Designing a minibinder against dTDP-4-dehydrorhamnose 3,5-epimerase

The target was dTDP-4-dehydrorhamnose 3,5-epimerase, a bacterial enzyme of rhamnose biosynthesis.

Target sequence: MKFTKTDIPGCFLIELSAFRDERGWFSRLFCQDTFLKEGIDFQVRQINQSMNKERHTFRGMHMQRPPFSEGKIVRCVSGAVQDFVLDLRLGSPTLLKTSSFHLSENDEKLLYIPKGIAHGFLTLEESSSLTYLHDTNYVPEAEFGVRFDDPAIDLILPYAIRNISEKDVSYPLLSDFKGFKI

Starting binder: SISPARREELLAEAREINEGMFGHQTQELKARQRALRSAYPEVWEEASEEFHRAIDARGDRRRR

Structure prediction before any mutation:
Amino acid sequence: MKFTKTDIPGCFLIELSAFRDERGWFSRLFCQDTFLKEGIDFQVRQINQSMNKERHTFRGMHMQRPPFSEGKIVRCVSGAVQDFVLDLRLGSPTLLKTSSFHLSENDEKLLYIPKGIAHGFLTLEESSSLTYLHDTNYVPEAEFGVRFDDPAIDLILPYAIRNISEKDVSYPLLSDFKGFKI
Amino acid sequence: SISPARREELLAEAREINEGMFGHQTQELKARQRALRSAYPEVWEEASEEFHRAIDARGDRRRR
Repeated sequence: MKFTKTDIPGCFLIELSAFRDERGWFSRLFCQDTFLKEGIDFQVRQINQSMNKERHTFRGMHMQRPPFSEGKIVRCVSGAVQDFVLDLRLGSPTLLKTSSFHLSENDEKLLYIPKGIAHGFLTLEESSSLTYLHDTNYVPEAEFGVRFDDPAIDLILPYAIRNISEKDVSYPLLSDFKGFKI
Repeated sequence: SISPARREELLAEAREINEGMFGHQTQELKARQRALRSAYPEVWEEASEEFHRAIDARGDRRRR
């Protein structure tokens, strides 16, 4: 399991190490001790999965606001997505910056998203599915969202969106946003 | 207008940016894309359309 820093501080791309033989492969997706050695104290509280019927389906940009901030580990288990992160942390050198990653069922990668980072994705294949590990329970009152097209951020989509929820196009635009204290 | 040789150099740059943005969209790649798209929008559109066609063809083959 190899942790690679991204240009969003504290966000890591994680390459898995599979044990392979003629039957297939075995890969460890999570080990708390391994994450702790990398400075990540991640205690799983929930595991969720989404399935998206159509390609070019967008979900995001989502997080939970303090004091219910959440860290996430994301894996594409079927199909492929472009996975996006948006830094919303007060005092971060990358506040309001975005980055993205191609994740697919075949790439043996995870994405670690620290607290204070909003998450979203665009599906690149039909029937694309993500599995999420969360270190905090879902709190509906703490939901926070940013529109993909908010002029305060520079989110660049590889394809036009064909499917998006009413909720995800309805978030208020950011105005003089200074970030969340984490 | 630009020379055919210069146009090919710009297309090669645009293809490199498209490939990189598909894998891992960094701040550096976003800045390179913005600069190229602003200065040579027609070259960018050609390379981008070409890239997306190639990606779509790869996806179709995997589903066979």

The site centred on the target strand from Lys97 to His102, with neighbouring strands and the loops bearing Asp7, Arg55, Glu125 and Asp154 to Tyr159. The binder, a 64-residue minibinder, met it with three helices and the loop between the first two. All structures and outcomes here were computed, with predicted interface quality standing in for any laboratory test. Each candidate was made from, and compared with, the best design so far, called the parent.

1. Glutamate in place of Gln33, in the binder's second helix, was predicted to be neutral. The glutamine had grazed the target's Ile156, and the similarly shaped glutamate rested against it more fully, to no evident advantage. The parent stayed.

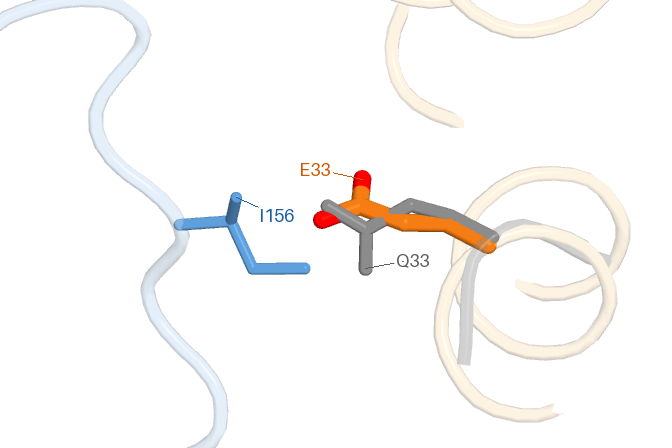
Glutamate in place of Gln33 near Ile156, with the old side chain gray, the new one orange and target residues blue. Throughout, dashed lines are the polar contacts of just the one model drawn; the text counts only contacts that most of the models share.

2. With isoleucine in place of Thr26, in the binder's loop, computed binding fell sharply, and the change was dropped. Threonine had only brushed the target's Asp7 and Ser99, yet the candidate could not be placed reliably. Such light contacts explain little, though a larger, nonpolar side chain may have suited these polar surroundings poorly.

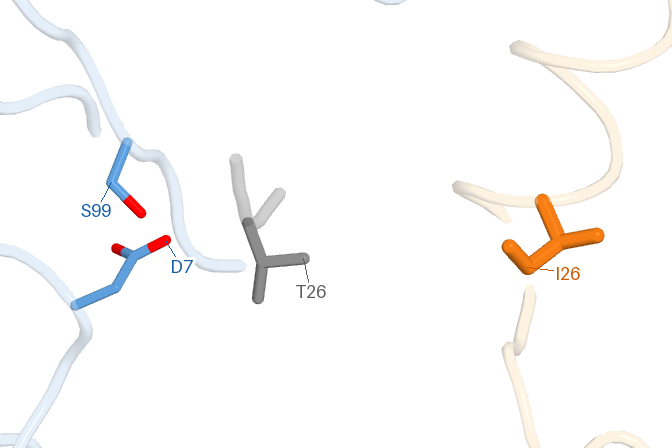
Isoleucine in place of Thr26, overlaid on the parent's pose near Asp7 and Ser99.

3. Asparagine in place of His52, in the third helix, was predicted to be strongly deleterious. Histidine had hydrogen-bonded to the backbone of the target's Pro158 and lain against Tyr159. Asparagine, shorter and lacking a ring, probably could not do both. It gave no dependable binding geometry and was discarded.

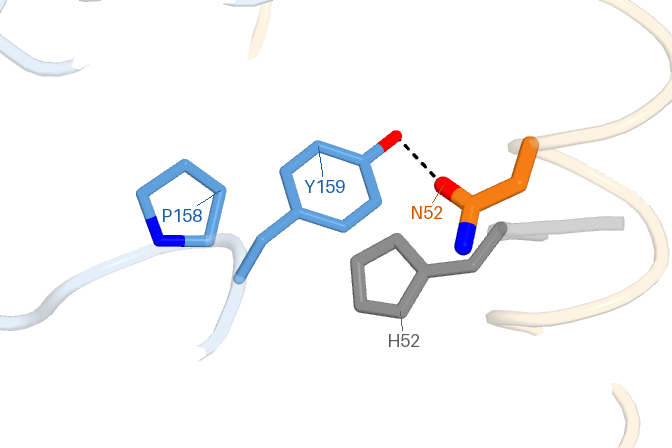
Asparagine in place of His52, with the target's Pro158 and Tyr159.

4. Asparagine in place of Arg62, late in the third helix, left computed binding about level. Arginine's salt bridge with the target's Glu125 disappeared, and asparagine found no lasting partner, so the bridge seemed dispensable. The parent was retained.

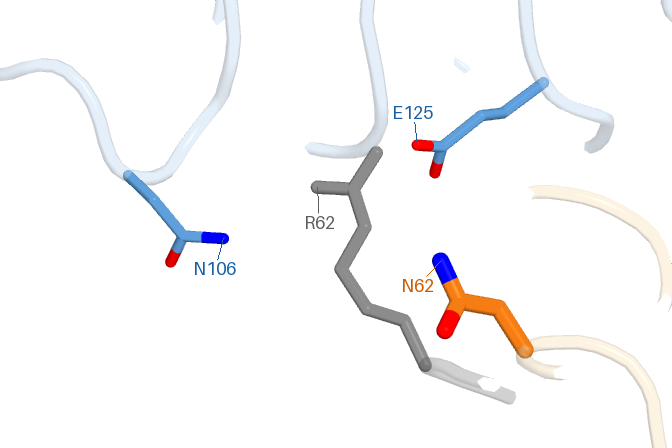
Asparagine in place of Arg62, with the target's Asn106 and Glu125.

5. Proline in place of Lys30, together with glycine in place of Arg62, sent computed binding far down. Lys30, in the second helix, had hydrogen-bonded to the target's Thr98 and the Asp154 backbone while leaning on Ile156. The complex became uncertain, and neither change was kept. Proline was the likelier cause, since it disrupts helices and Arg62 had already seemed replaceable, but it was not tested alone.

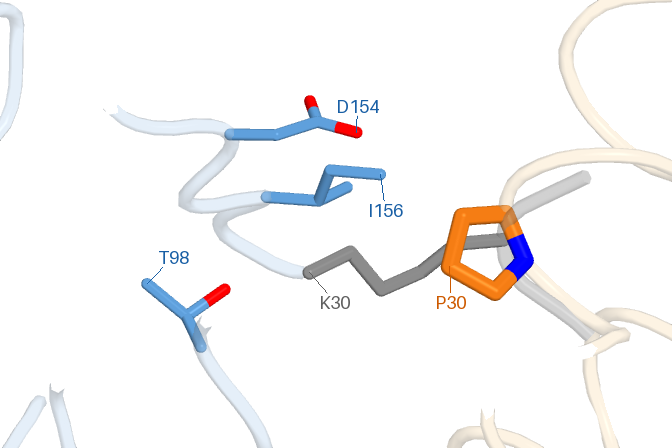
Proline in place of Lys30, overlaid on the parent's pose near Thr98, Asp154 and Ile156.

6. Lysine in place of Arg37, in the second helix, was predicted to be beneficial, and this candidate became the parent. Neither residue made sustained contact with the target. Elsewhere, the binder's Phe22 gained a main-chain hydrogen bond with the target's His102, and its Thr26 settled against Asp7. Any effect was presumably indirect.

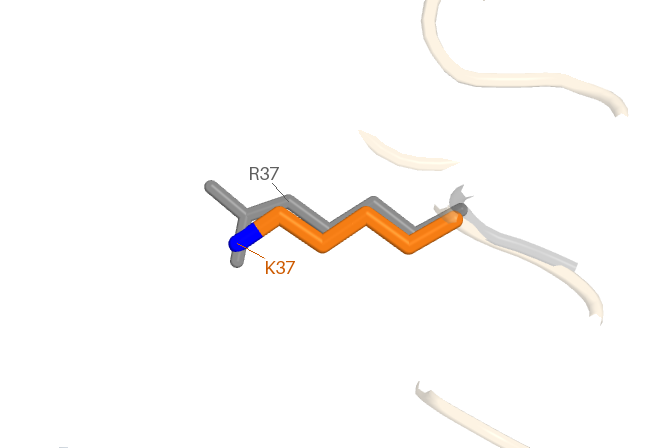
Lysine in place of Arg37, with no target residue close enough to draw.

7. Glutamine in place of Phe22, near the end of the first helix, lowered computed binding greatly and was rejected. Phenylalanine had nestled against the target's His102 and Leu124, while its backbone hydrogen-bonded to Gln82 and His102. Glutamine left the binder's position unresolved, perhaps because a flexible amide could not replace the ring's broad surface.

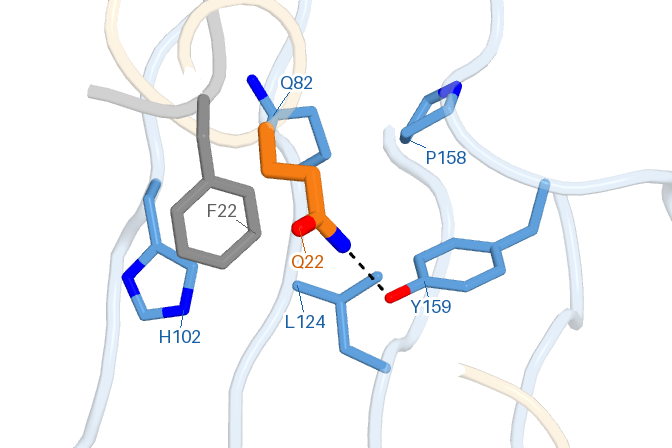
Glutamine in place of Phe22, with the target's Gln82, His102, Leu124, Pro158 and Tyr159.

8. Proline in place of His24, in the loop, was predicted to be highly deleterious and was set aside. Histidine had rested on the target's Thr6 and Phe101, whereas no convincing complex emerged with proline. Losing the aromatic side chain, or constraining the backbone beside the target strand, could have been responsible.

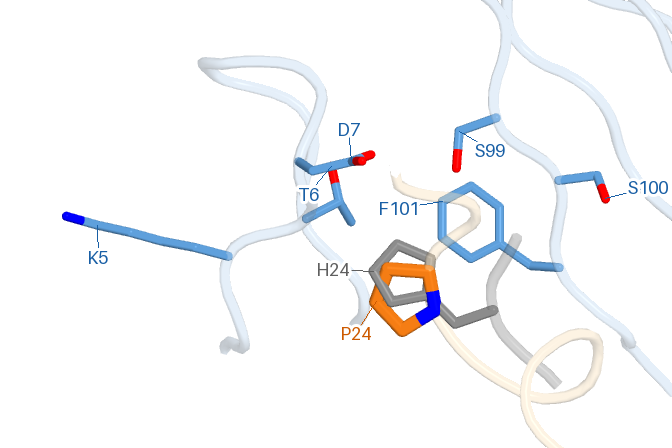
Proline in place of His24, overlaid on the parent's pose near target residues including Thr6 and Phe101.

9. With valine in place of Phe22, computed binding dropped steeply, so the parent stood. No reliable arrangement replaced the ring's contacts with the target's His102 and Leu124. Valine is hydrophobic, but it was probably too small to cover that surface.

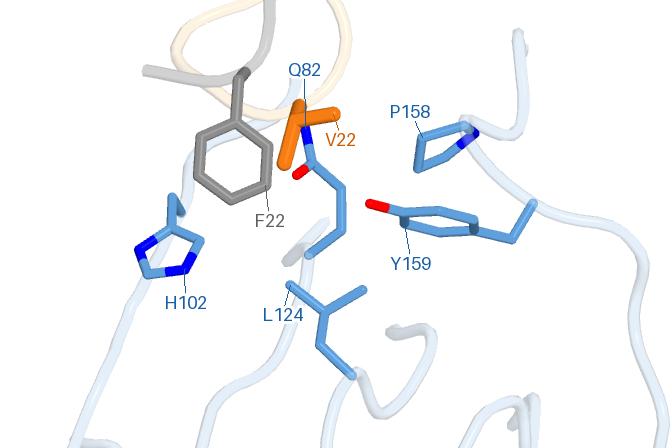
Valine in place of Phe22, with target residues including Gln82, His102 and Leu124.

10. Leucine in place of Phe22, combined with arginine in place of Lys30, was predicted to be severely deleterious. Besides removing the ring, this altered a lysine that in the parent contacted the target's Thr98 and Ile156 and formed a salt bridge with Asp154. Arginine preserved the charge but changed its shape and reach. The docking was uncertain, either change could have been responsible, and both were dropped.

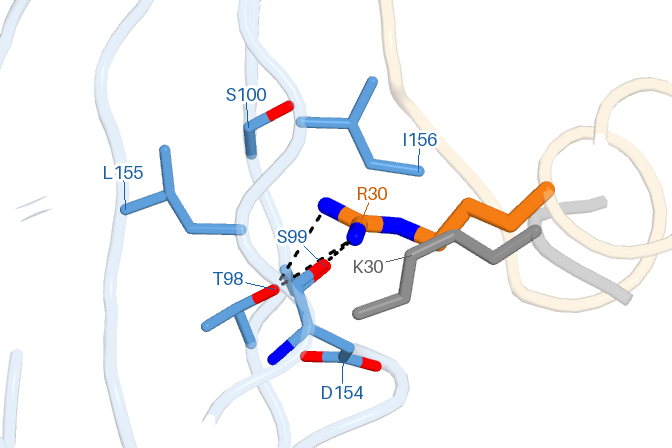
Arginine in place of Lys30, with target residues including Thr98, Asp154 and Ile156.

11. Serine in place of Ile55 and lysine in place of Arg62, both in the third helix, took computed binding down a long way, and the parent remained. Ile55 had only skimmed the target's Tyr159, as Arg62 had Asn106 and Glu125. These marginal contacts did not explain why the candidate lacked a credible placement. Serine may have weakened the binder's own fold, but the changes were not separated.

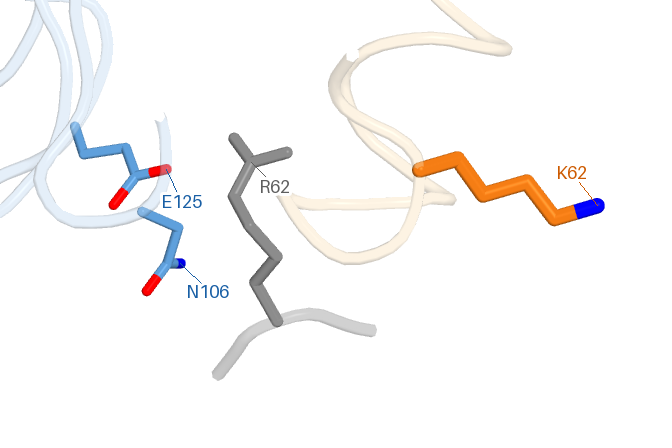
Lysine in place of Arg62, overlaid on the parent's pose near Asn106 and Glu125.

12. Phenylalanine in place of His52 was predicted to be strongly deleterious and was not kept. It offered the target's Tyr159 a ring but could not donate histidine's hydrogen bond to the Pro158 backbone, and the complex was poorly defined. Taken with the asparagine result, this suggested that the position needed both ring and donor.

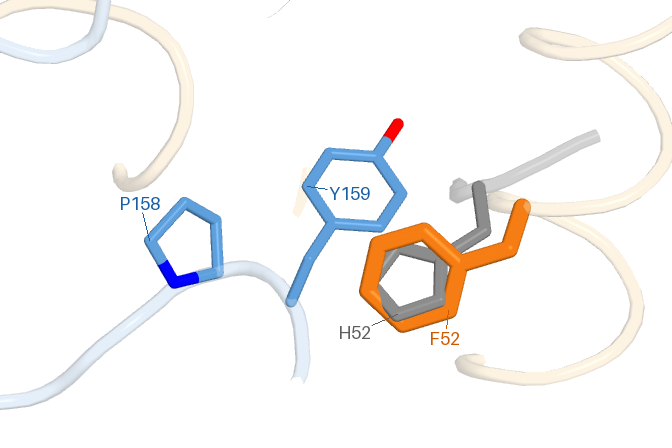
Phenylalanine in place of His52, with the target's Pro158 and Tyr159.

13. Methionine in place of Phe22 brought a large fall in computed binding and was discarded. Although long and nonpolar, it yielded no trustworthy fit. With glutamine and valine, this implied that the target's His102 and Leu124 favored a flat aromatic side chain over hydrophobicity alone.

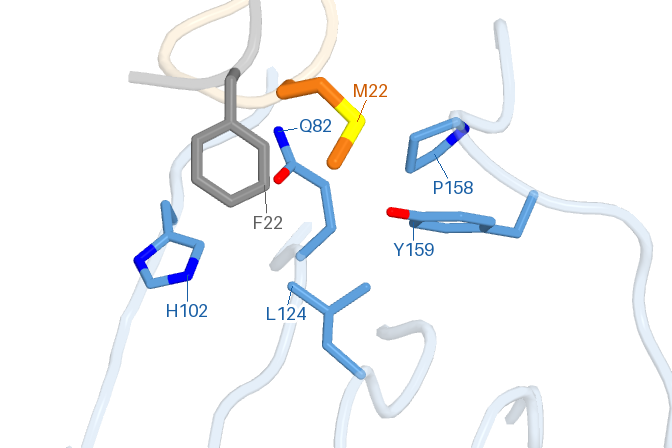
Methionine in place of Phe22, with target residues including Gln82, His102 and Leu124.

14. With glutamate in place of Gln25, in the loop, computed binding went up, making this the new parent. Glutamate preserved the hydrogen bonding to the target's Ser99 and Ser100 and now also lay against Ser99. Glutamine's hydrogen bond to the Ile156 backbone was lost, as was the contact between the binder's Thr26 and the target's Asp7. A carboxylate of this length may have suited the Ser100 hydroxyl better, though the contacts did not fully explain the gain.

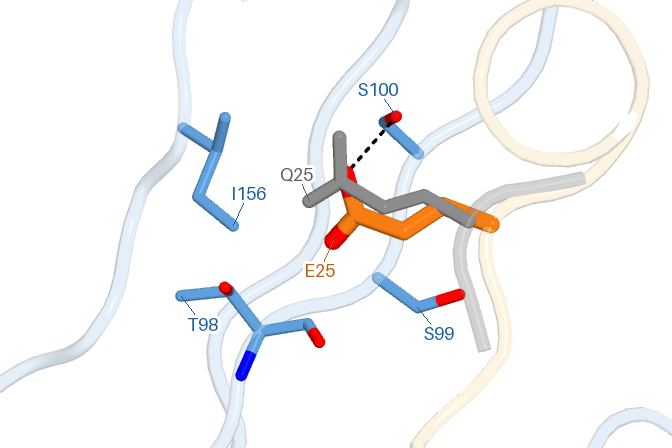
Glutamate in place of Gln25, with the target's Thr98, Ser99, Ser100 and Ile156.

15. Aspartate in place of Glu25 was predicted to be deleterious, so glutamate stayed. Aspartate still hydrogen-bonded to the target's Ser99 and Ser100, and the binder's His24 gained a bond to Asp7. However, the main-chain bond between the binder's Gly23 and the target's His102 was lost. The shorter side chain may have pulled the loop out of alignment with the strand.

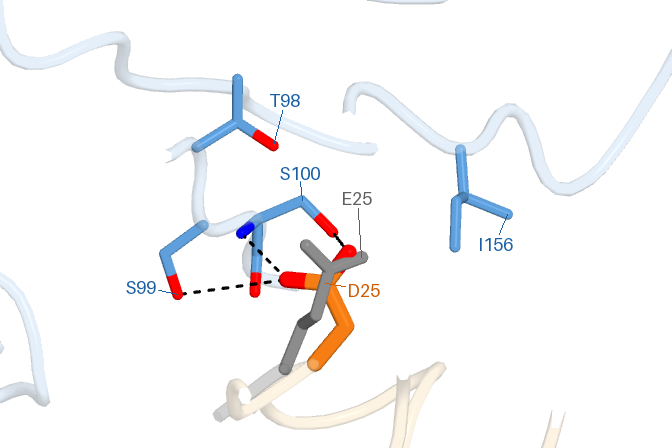
Aspartate in place of Glu25, with the target's Thr98, Ser99, Ser100 and Ile156.

16. Aspartate in place of Gly23, along with phenylalanine in place of His24, raised computed binding, and both were carried forward. At the end of the first helix, aspartate exchanged glycine's main-chain bond to the target's His102 for a salt bridge with Lys109. Phenylalanine kept histidine's contacts with Thr6 and Phe101 and extended to Thr4 and Leu13, a patch plausibly better suited to a nonpolar ring. Neither change could be credited separately.

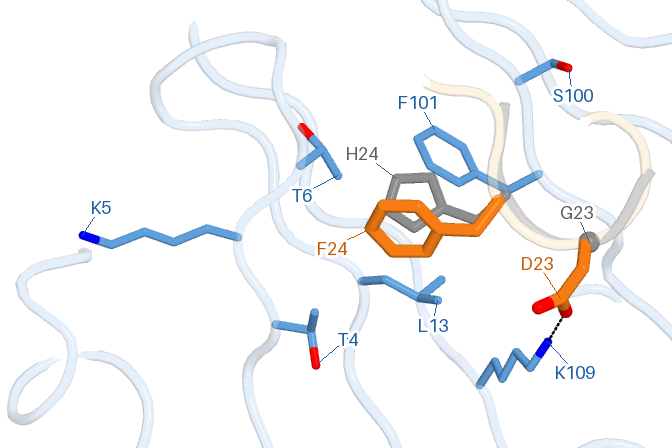
Aspartate in place of Gly23 and phenylalanine in place of His24, with target residues including Thr4, Thr6, Leu13, Phe101 and Lys109.

That candidate was the best overall, carrying Asp23, Phe24, Glu25 and Lys37. Its interface was confidently modelled, and its predicted binding was far better than the starting design's.

Final binder: SISPARREELLAEAREINEGMFDFETQELKARQRALKSAYPEVWEEASEEFHRAIDARGDRRRR

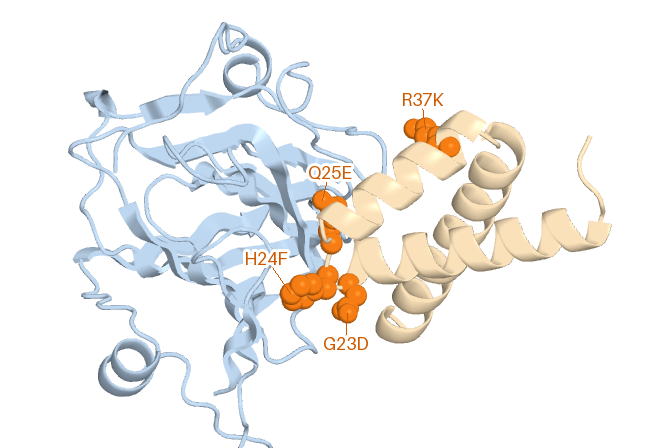
The final complex, with the target pale blue, the binder pale orange and side chains that differ from the start as orange spheres.

The predictions favored a binder whose residues 22 to 25 followed the target's central strand. They preferred phenylalanine at 22 against the target's His102 and Leu124, and glutamate at 25 beside Ser99 and Ser100. As a pair, they favored aspartate at 23 facing Lys109 and phenylalanine at 24 over Leu13 and Phe101. Histidine at 52 supplied a ring for Tyr159 and a donor for Pro158. Lysine at 30 linked Thr98, Asp154 and Ile156, though it was never varied alone, and lysine at 37 seemed to help indirectly.

Positions 33 and 62 each tolerated a polar replacement. The predictions argued against nonaromatic residues at 22, proline at 24, the shorter acid at 25, isoleucine at 26, and giving up either the ring or the donor at 52. Proline or arginine at 30 and serine at 55 were suspect, but only on the evidence of paired changes.